# Tuning a nanobody against a bacterial cupin, swap by swap

The nanobody in this tutorial covers a patch of strands and adjoining loops on a bacterial cupin type-2 domain-containing protein. The patch mixes aromatic and aliphatic side chains with polar and charged ones. All the structures and binding effects described here are computed, and none is measured.

Target sequence: MPTESTDDYDHLYVTEERRTLAEAPGLRVRILGLSQSQNVPWHTHSEITDTFFCMEGPMEIHMLEPKEAVLLQPGGSYSVEPQRPHFVQGETGGACRFMVVQGVGTYDYLPLKP

Starting nanobody: QVQLQESGGGLVQAGGSLRLSCAASERIDGVYYVGWFRQAPGREREFLAQIAGLSGKTYYAESVKDRTTISRDNAKNTVYLEMNNLNADDTGIYFCAAALPGARDRPEDYGYWGQGTQVTVSS

Predicted complex (target, then binder):
């Protein structure tokens, strides 16, 4: 039977660093590093909340429903609720590094073209 | 959805300058990137410049960057394009366009377009 792994979606976008710090059923903690011009493309999650902690930045989180954009400095955090479209990059497409806590719920990554 | 309206086109003498305006129906200092493009007769739309909504950072096509400025007035929800030292090759329809982040210089990545304003450079 097919099993959905948290790694099933990693091929959908390119990162400079992608490191899983901890994982359990319904919860995953990762470090992502984005180089210049890399991003996490527009997507949603059906069940989980993404909680971002900026480690090196600044970083930007752009959201829809409603439209909202936030800039996080190192040490800042922000949570995106399930089903809310979002896009992540370093400030204006520059480099950034962040921790993301993903849960609680079944992980998916649902790309969209807004 | 954002609506865009260009103004400021017309007839300009060679060596002169243009200043175009793009009025937006929504905030331009948030999620939207706003770009300027132009289309000469018989040619594809050409990227000129882009301004990021959140940061205000600008990006220019290499071919025009030495004589072109994109700017904005957030209070008026208006983006501007200034271009100096015009020549006949600058004749065309100038469009402003808006996109969500991820777009840069490809017209197909922009989802919202103005009607365009004609600029004609006379010798």
């Amino acid at each position: 039977m097919p099993t959905e792994s948290t790694d099933d979606y990693d091929h959908l976008y390119v990162t400079e660093e992608r490191r899983t710090l901890a994982e359990a059923p319904g919860l995953r903690v990762r470090i992502l590093g984005l180089s210049q011009s890399q991003n996490v493309p527009w997507h949603t999650h059906s069940e989980i909340t993404d909680t971002f902690f900026c480690m090196e930045g600044p970083m930007e989180i752009h959201m829809l429903e409603p439209k909202e954009a936030v800039l996080l400095q190192p040490g800042g955090s922000y949570s995106v609720e399930p089903q809310r479209p979002h896009f992540v990059q370093g400030e204006t497409g520059g480099a950034c590094r962040f921790m993301v806590v993903q849960g609680v719920g079944t992980y998916d990554y649902l790309p969209l073209k807004p | 959805q954002v609506q865009l309206q260009e103004s400021g086109g017309g007839l300009v003498q060679a060596g002169g300058s243009l200043r175009l305006s793009c009025a937006a129906s929504e905030r331009i200092d948030g999620v939207y990137y706003v770009g300027w493009f132009r289309q000469a007769p018989g040619r594809e739309r050409e990227f000129l410049a882009q301004i990021a909504g959140l940061s205000g950072k600008t990006y220019y096509a290499e071919s025009v960057k030495d004589r072109t400025t994109i700017s904005r007035d957030n209070a008026k929800n208006t983006v501007y394009l200034e271009m100096n030292n015009l020549n006949a090759d600058d004749t065309g329809i100038y469009f402003c366009a808006a996109a969500l982040p991820g777009a840069r210089d490809r017209p197909e990545d922009y989802g919202y377009w103005g009607q365009g304003t004609q600029v004609t450079v006379s010798s």

Residues are numbered sequentially along each chain, not by an antibody scheme. Each round makes one swap in the working design, the best binder so far, and is compared with it.

## Round 1: Gly102Asp

Gly102, in the binder's CDR3, only grazes the target's Phe87. Against the target, the Gly102Asp form is predicted to perform worse than the working design. It has no reliable pose, so contacts cannot explain the loss, though a charged side chain may be awkward beside an aromatic ring. Glycine stays.

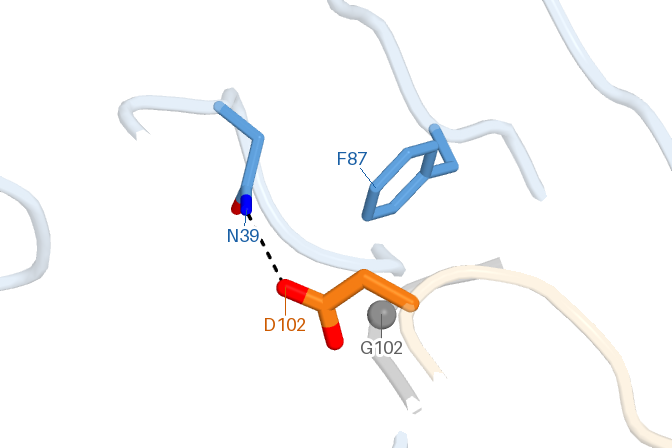
Gly102Asp near the target's Asn39 and Phe87, with the old side chain in gray, the new one in orange and target residues in blue. Each close-up shows one of several predicted models, with close polar atoms joined by dashes; the text goes by what most predictions agree on, which may be fewer bonds.

## Round 2: Tyr33Phe

Tyr33 in CDR1 forms a hydrogen bond with the target's Gln89. The binder bearing Tyr33Phe is expected to engage the target far less tightly than the working design does, and its placement becomes uncertain. Phenylalanine lacks only the hydroxyl, which suggests that this group and its bond matter. Tyrosine is kept.

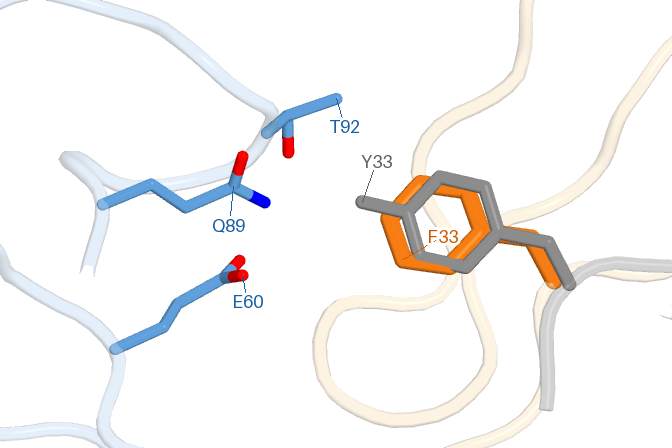
Tyr33Phe beside the target's Glu60, Gln89 and Thr92.

## Round 3: Leu100Tyr

Leu100 in CDR3 rests against the target's Trp42, Leu64 and Pro114, all loop residues. With Leu100Tyr in place, predicted binding is far better. Tyrosine keeps those partners and also reaches the target's Lys67. Its broad ring probably covers this largely nonpolar patch more fully, including the hydrocarbon stem of the lysine. Tyr100 joins the working design.

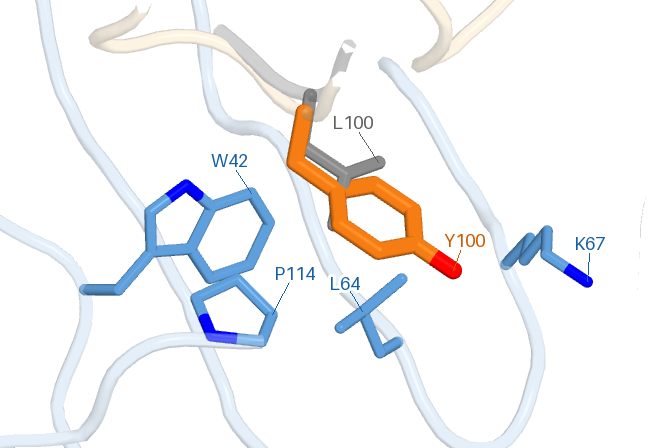
Leu100Tyr among the target's Trp42, Leu64, Lys67 and Pro114.

## Round 4: Tyr100Arg

Arginine now replaces the tyrosine lying against the target's Trp42, Leu64, Lys67 and Pro114. The Tyr100Arg form is computed to perform far worse than the working design. No dependable pose emerges, but a positive charge plausibly suits neither the nonpolar patch nor the nearby lysine. The swap is dropped.

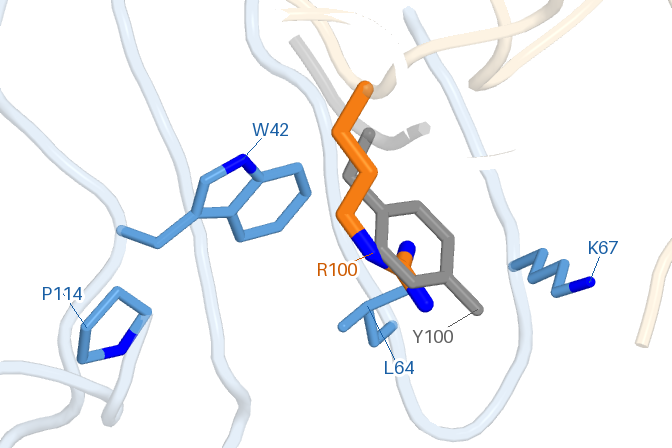
Tyr100Arg with the target's Trp42, Leu64, Lys67 and Pro114.

## Round 5: Gly102Asp

Gly102, still just brushing the target's Phe87, again becomes aspartate, this time with Tyr100 present. This binder is predicted to engage the target far less tightly than the working design does.

The pose shifts, and Asp102 meets the target's Gln89 and Thr92. The binder's Tyr33 gains hydrogen bonds to the target's Glu60 and Thr92 backbone, while its Tyr32, Leu54 and Lys57 lose the target's Lys67, His62 and Thr92, respectively. Making room for aspartate seems to cost more than the new bonds repay. Glycine stays.

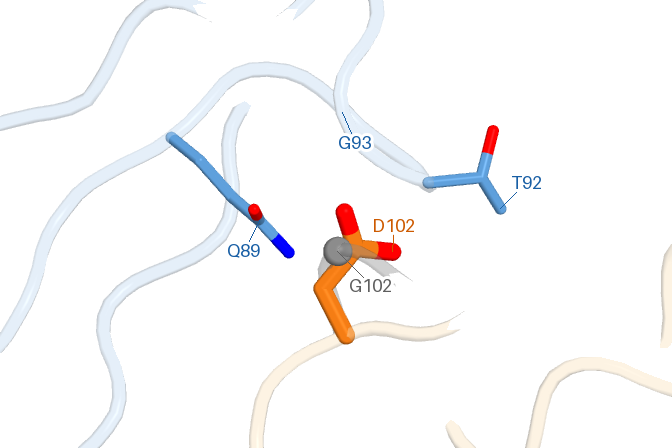
Gly102Asp near the target's Gln89, Thr92 and Gly93, with the old binder laid onto the new pose.

## Round 6: Tyr100Ala

This swap removes the ring that contacts the target's Trp42, Leu64, Lys67 and Pro114. With Tyr100Ala in place, modelled binding is far worse.

Alanine makes no lasting contact. The binder's Pro101 loses its backbone hydrogen bond to the target's Trp42, and its Leu54 leaves the target's His62. Gains elsewhere, including a salt bridge from binder Lys57 to target Glu91, do not compensate. A large residue here likely helps seat its neighbours too, and Tyr100 remains.

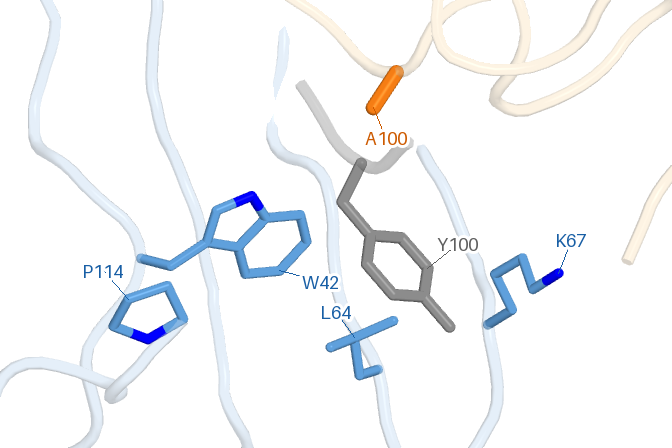
Tyr100Ala facing the target's Trp42, Leu64, Lys67 and Pro114.

## Round 7: Glu26Ala

Glu26 in CDR1 forms a salt bridge with the target's Lys67. Against the target, the Glu26Ala form is predicted to perform far worse than the working design. It cannot be placed with confidence, and the missing charge pair is the likely cause. Glutamate is retained.

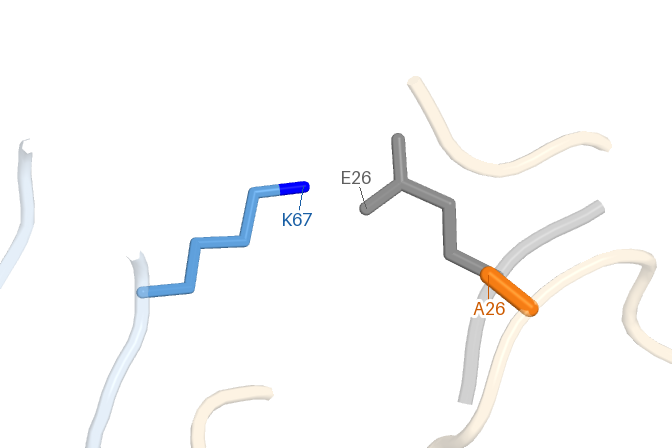
Glu26Ala opposite the target's Lys67.

## Round 8: Glu26Tyr

The same glutamate, paired with the target's Lys67, becomes a large, neutral aromatic residue. The binder bearing Glu26Tyr is expected to hold the target far less tightly than the working design does. Its pose is also uncertain. Alongside the alanine result, this suggests that bulk and a hydroxyl cannot replace the negative charge. Glu26 stays.

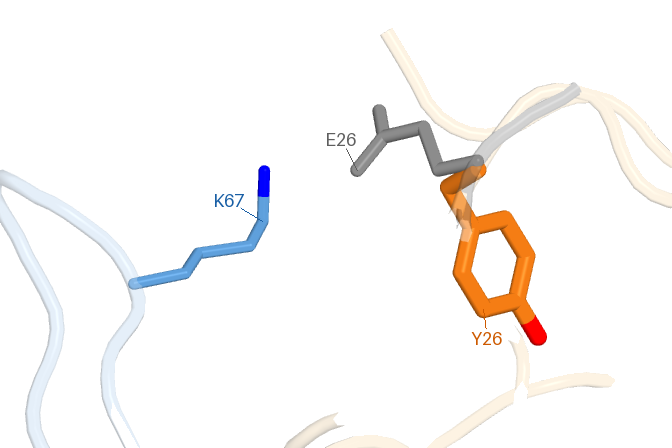
Glu26Tyr near the target's Lys67, with the variant laid onto the earlier design's pose.

## Round 9: Tyr33Ala

Tyr33, hydrogen bonded to the target's Gln89, is trimmed to alanine. With this swap, computed binding is far worse. Ala33 has no stable contact, and the neighbouring Val31 and Tyr32 lose the target's Glu68 and Lys67, respectively. Since phenylalanine also falls short, the position appears to need a hydroxyl with a ring to hold it in place. The swap is discarded.

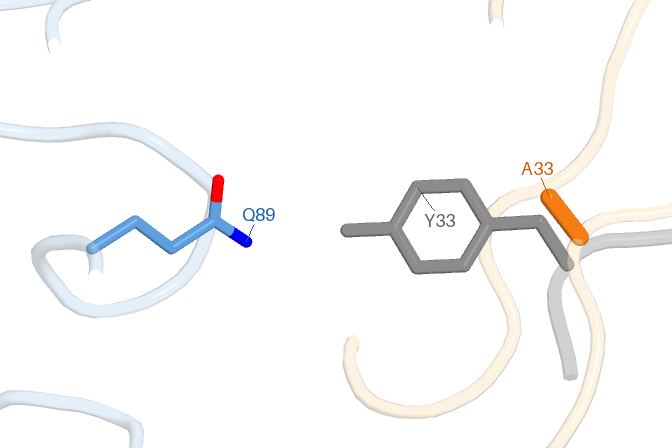
Tyr33Ala opposite the target's Gln89.

## Round 10: Ser55Thr

Ser55 in CDR2 sits against the target's Thr92. The Ser55Thr form is predicted to perform better than the working design. The new threonine makes a hydrogen bond to Thr92. Its extra methyl group may restrict rotation and settle the side chain against this target loop. Thr55 is carried forward with Tyr100.

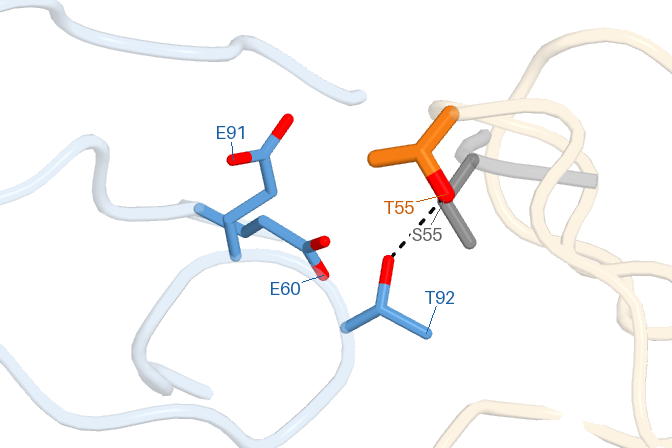
Ser55Thr beside the target's Glu60, Glu91 and Thr92.

## Round 11: Leu54Ile

Leu54 in CDR2 lies across the target's strands, touching Glu60, His62, Ala69, Val70 and Leu71. The binder bearing Leu54Ile is modelled as engaging the target less tightly than the working design does. Isoleucine keeps every partner except His62. The two residues are isomers, so shape probably explains the difference, with isoleucine branching closer to the backbone. Leucine stays.

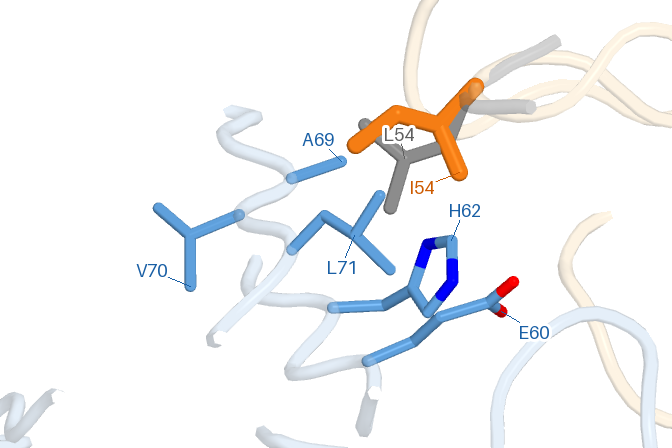
Leu54Ile over the target's Glu60, His62, Ala69, Val70 and Leu71.

## Round 12: Tyr100Val

Valine takes the place of the ring that spans the target's Trp42, Leu64, Lys67 and Pro114. With Tyr100Val, predicted binding is worse. Valine holds Trp42 and Pro114 but misses Leu64 and Lys67, and the binder's Tyr32 loses a hydrogen bond to that lysine. A small hydrophobic side chain apparently does only part of the job. Tyr100 is kept.

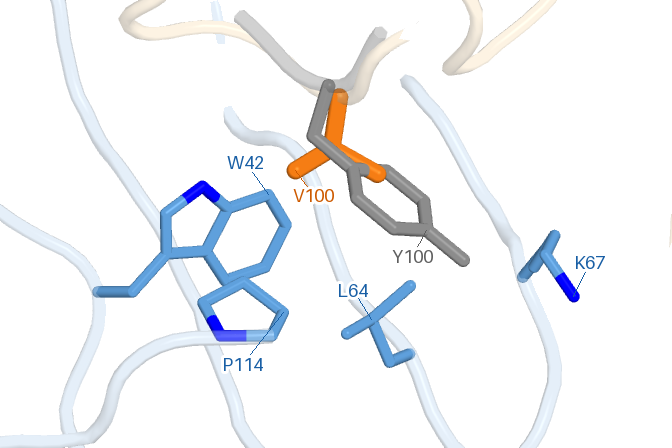
Tyr100Val among the target's Trp42, Leu64, Lys67 and Pro114.

## Round 13: Tyr100Gln

Tyr100 next becomes glutamine, facing the same target patch around Trp42 and Leu64. Against the target, this form is computed to perform far worse than the working design. There is no trustworthy pose to inspect, but a flexible polar amide is probably a poor substitute for a ring on a nonpolar surface. The working design is unchanged.

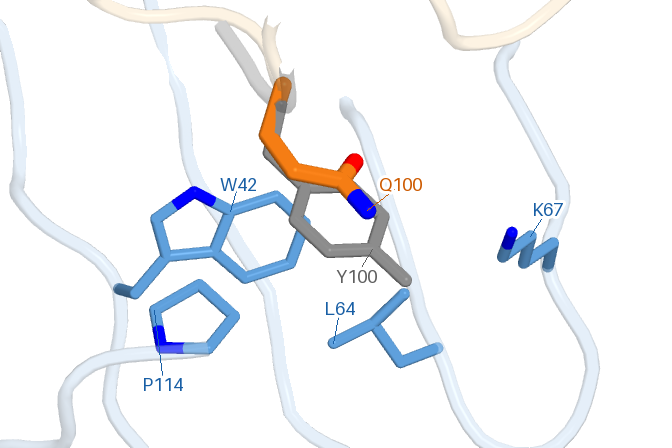
Tyr100Gln with the target's Trp42, Leu64, Lys67 and Pro114.

## Round 14: Val31Asp

Val31 in CDR1 leans on the target's Lys67 and Glu68. The binder bearing Val31Asp is expected to engage the target far less tightly than the working design does. Its position on the target is unresolved. Although aspartate could pair with the lysine, repulsion from Glu68 and the cost of burying a charge may dominate. Valine remains.

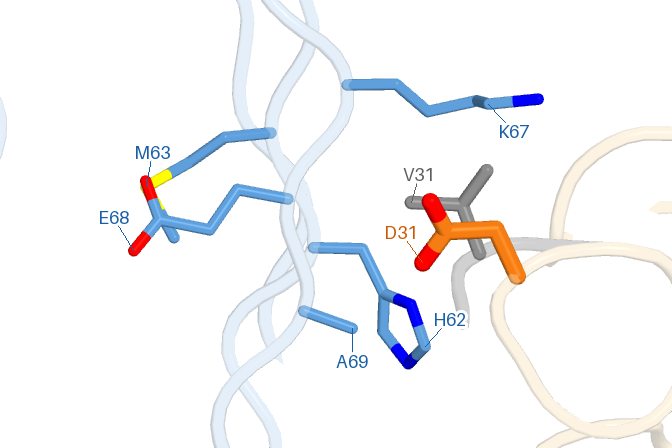
Val31Asp near the target's His62, Met63, Lys67, Glu68 and Ala69.

## Round 15: Tyr32Leu

Tyr32 in CDR1 lies against the target's Lys67 and forms a hydrogen bond with it. With Tyr32Leu in place, predicted binding is better.

Leucine only skims Lys67, but the binder's Val31 gains contact with the target's Trp42 and Ala69. In CDR2, Leu54 loses the target's Leu71, and Thr55 trades its hydrogen bond to the target's Thr92 for simple packing. These mixed changes do not clearly explain the gain, though the smaller residue may let Val31 settle closer. Leu32 enters the working design.

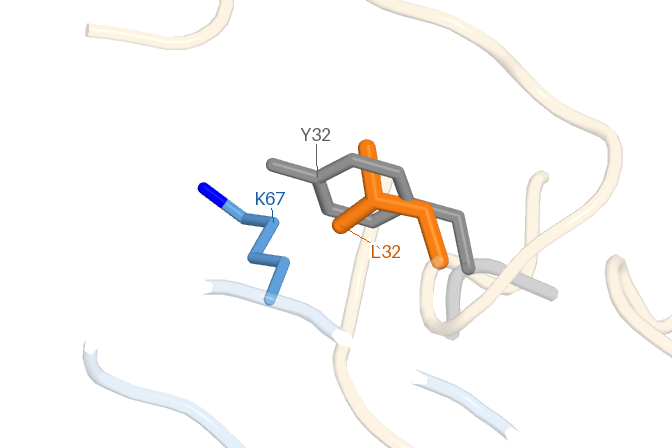
Tyr32Leu beside the target's Lys67.

## Round 16: Leu54Val

Leu54, now touching the target's Glu60, His62 and Ala69, is shortened to valine. The Leu54Val form is predicted to perform far worse than the working design. Valine makes only glancing contact with His62 and Ala69. It branches early like isoleucine and is a carbon smaller, so it likely lacks the reach to cover these strands. Leu54 is retained.

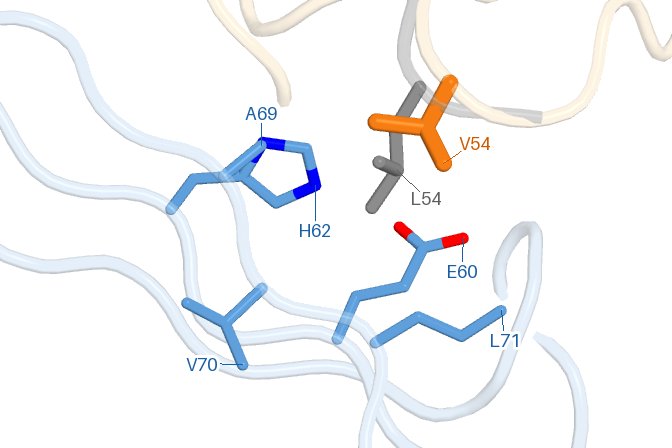
Leu54Val over the target's Glu60, His62, Ala69, Val70 and Leu71.

## Round 17: Thr55Gln

Thr55 rests on the target's Thr92. The binder bearing Thr55Gln is computed to engage the target far less tightly than the working design does. No convincing pose results, but glutamine may be too long for a spot that accommodates serine and threonine. Threonine stays.

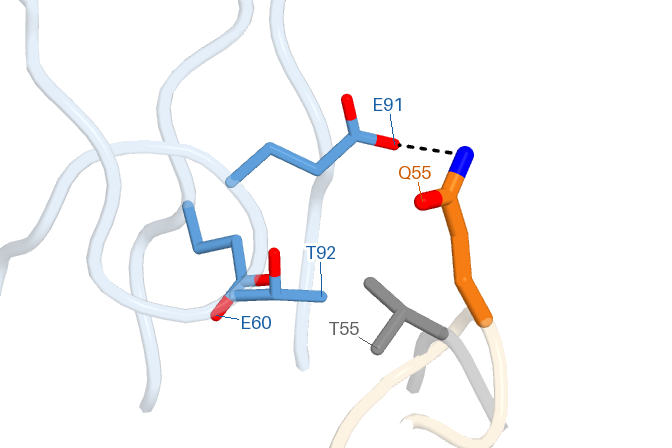
Thr55Gln beside the target's Glu60, Glu91 and Thr92.

## The final design and what this target wants

The best design overall carries Tyr32Leu, Ser55Thr and Leu100Tyr. It is predicted to bind far better than the starting nanobody, and its interface is modelled with confidence.

Final nanobody: QVQLQESGGGLVQAGGSLRLSCAASERIDGVLYVGWFRQAPGREREFLAQIAGLTGKTYYAESVKDRTTISRDNAKNTVYLEMNNLNADDTGIYFCAAAYPGARDRPEDYGYWGQGTQVTVSS

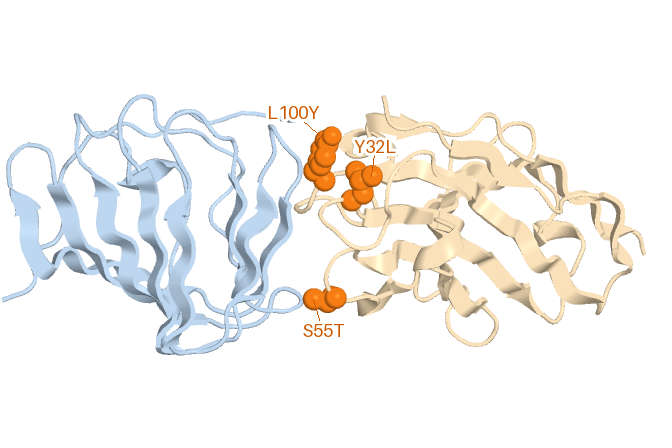
The whole final complex, with the target in pale blue, the binder in pale orange and the side chains that differ from the start as orange spheres.

In CDR3, the predictions favor tyrosine at position 100, spread over the target's Trp42, Leu64, Lys67 and Pro114. Leucine and valine cover less, while alanine, arginine and glutamine fare very poorly. Position 102 does better as glycine than as aspartate. Between them, Pro101 contacts the target's Trp42, His62 and Phe87 and forms a backbone hydrogen bond to Trp42, although no swap tests it.

In CDR1, they favor glutamate at 26 to pair with the target's Lys67, and tyrosine at 33, hydroxyl included, to bond with the target's Gln89. Nonpolar valine suits position 31 far better than aspartate. Leucine is preferred to tyrosine at 32 despite making little contact, so a modelled hydrogen bond is not always worth keeping.

In CDR2, they favor leucine at 54, reaching the target's Glu60, His62 and Ala69, and a compact threonine at 55 against the target's Thr92, which the binder's untested Lys57 also touches. Across the interface, the predictions argue against adding charge at 31, 100 or 102, removing it at 26, branching early at 54 or lengthening the side chain at 55.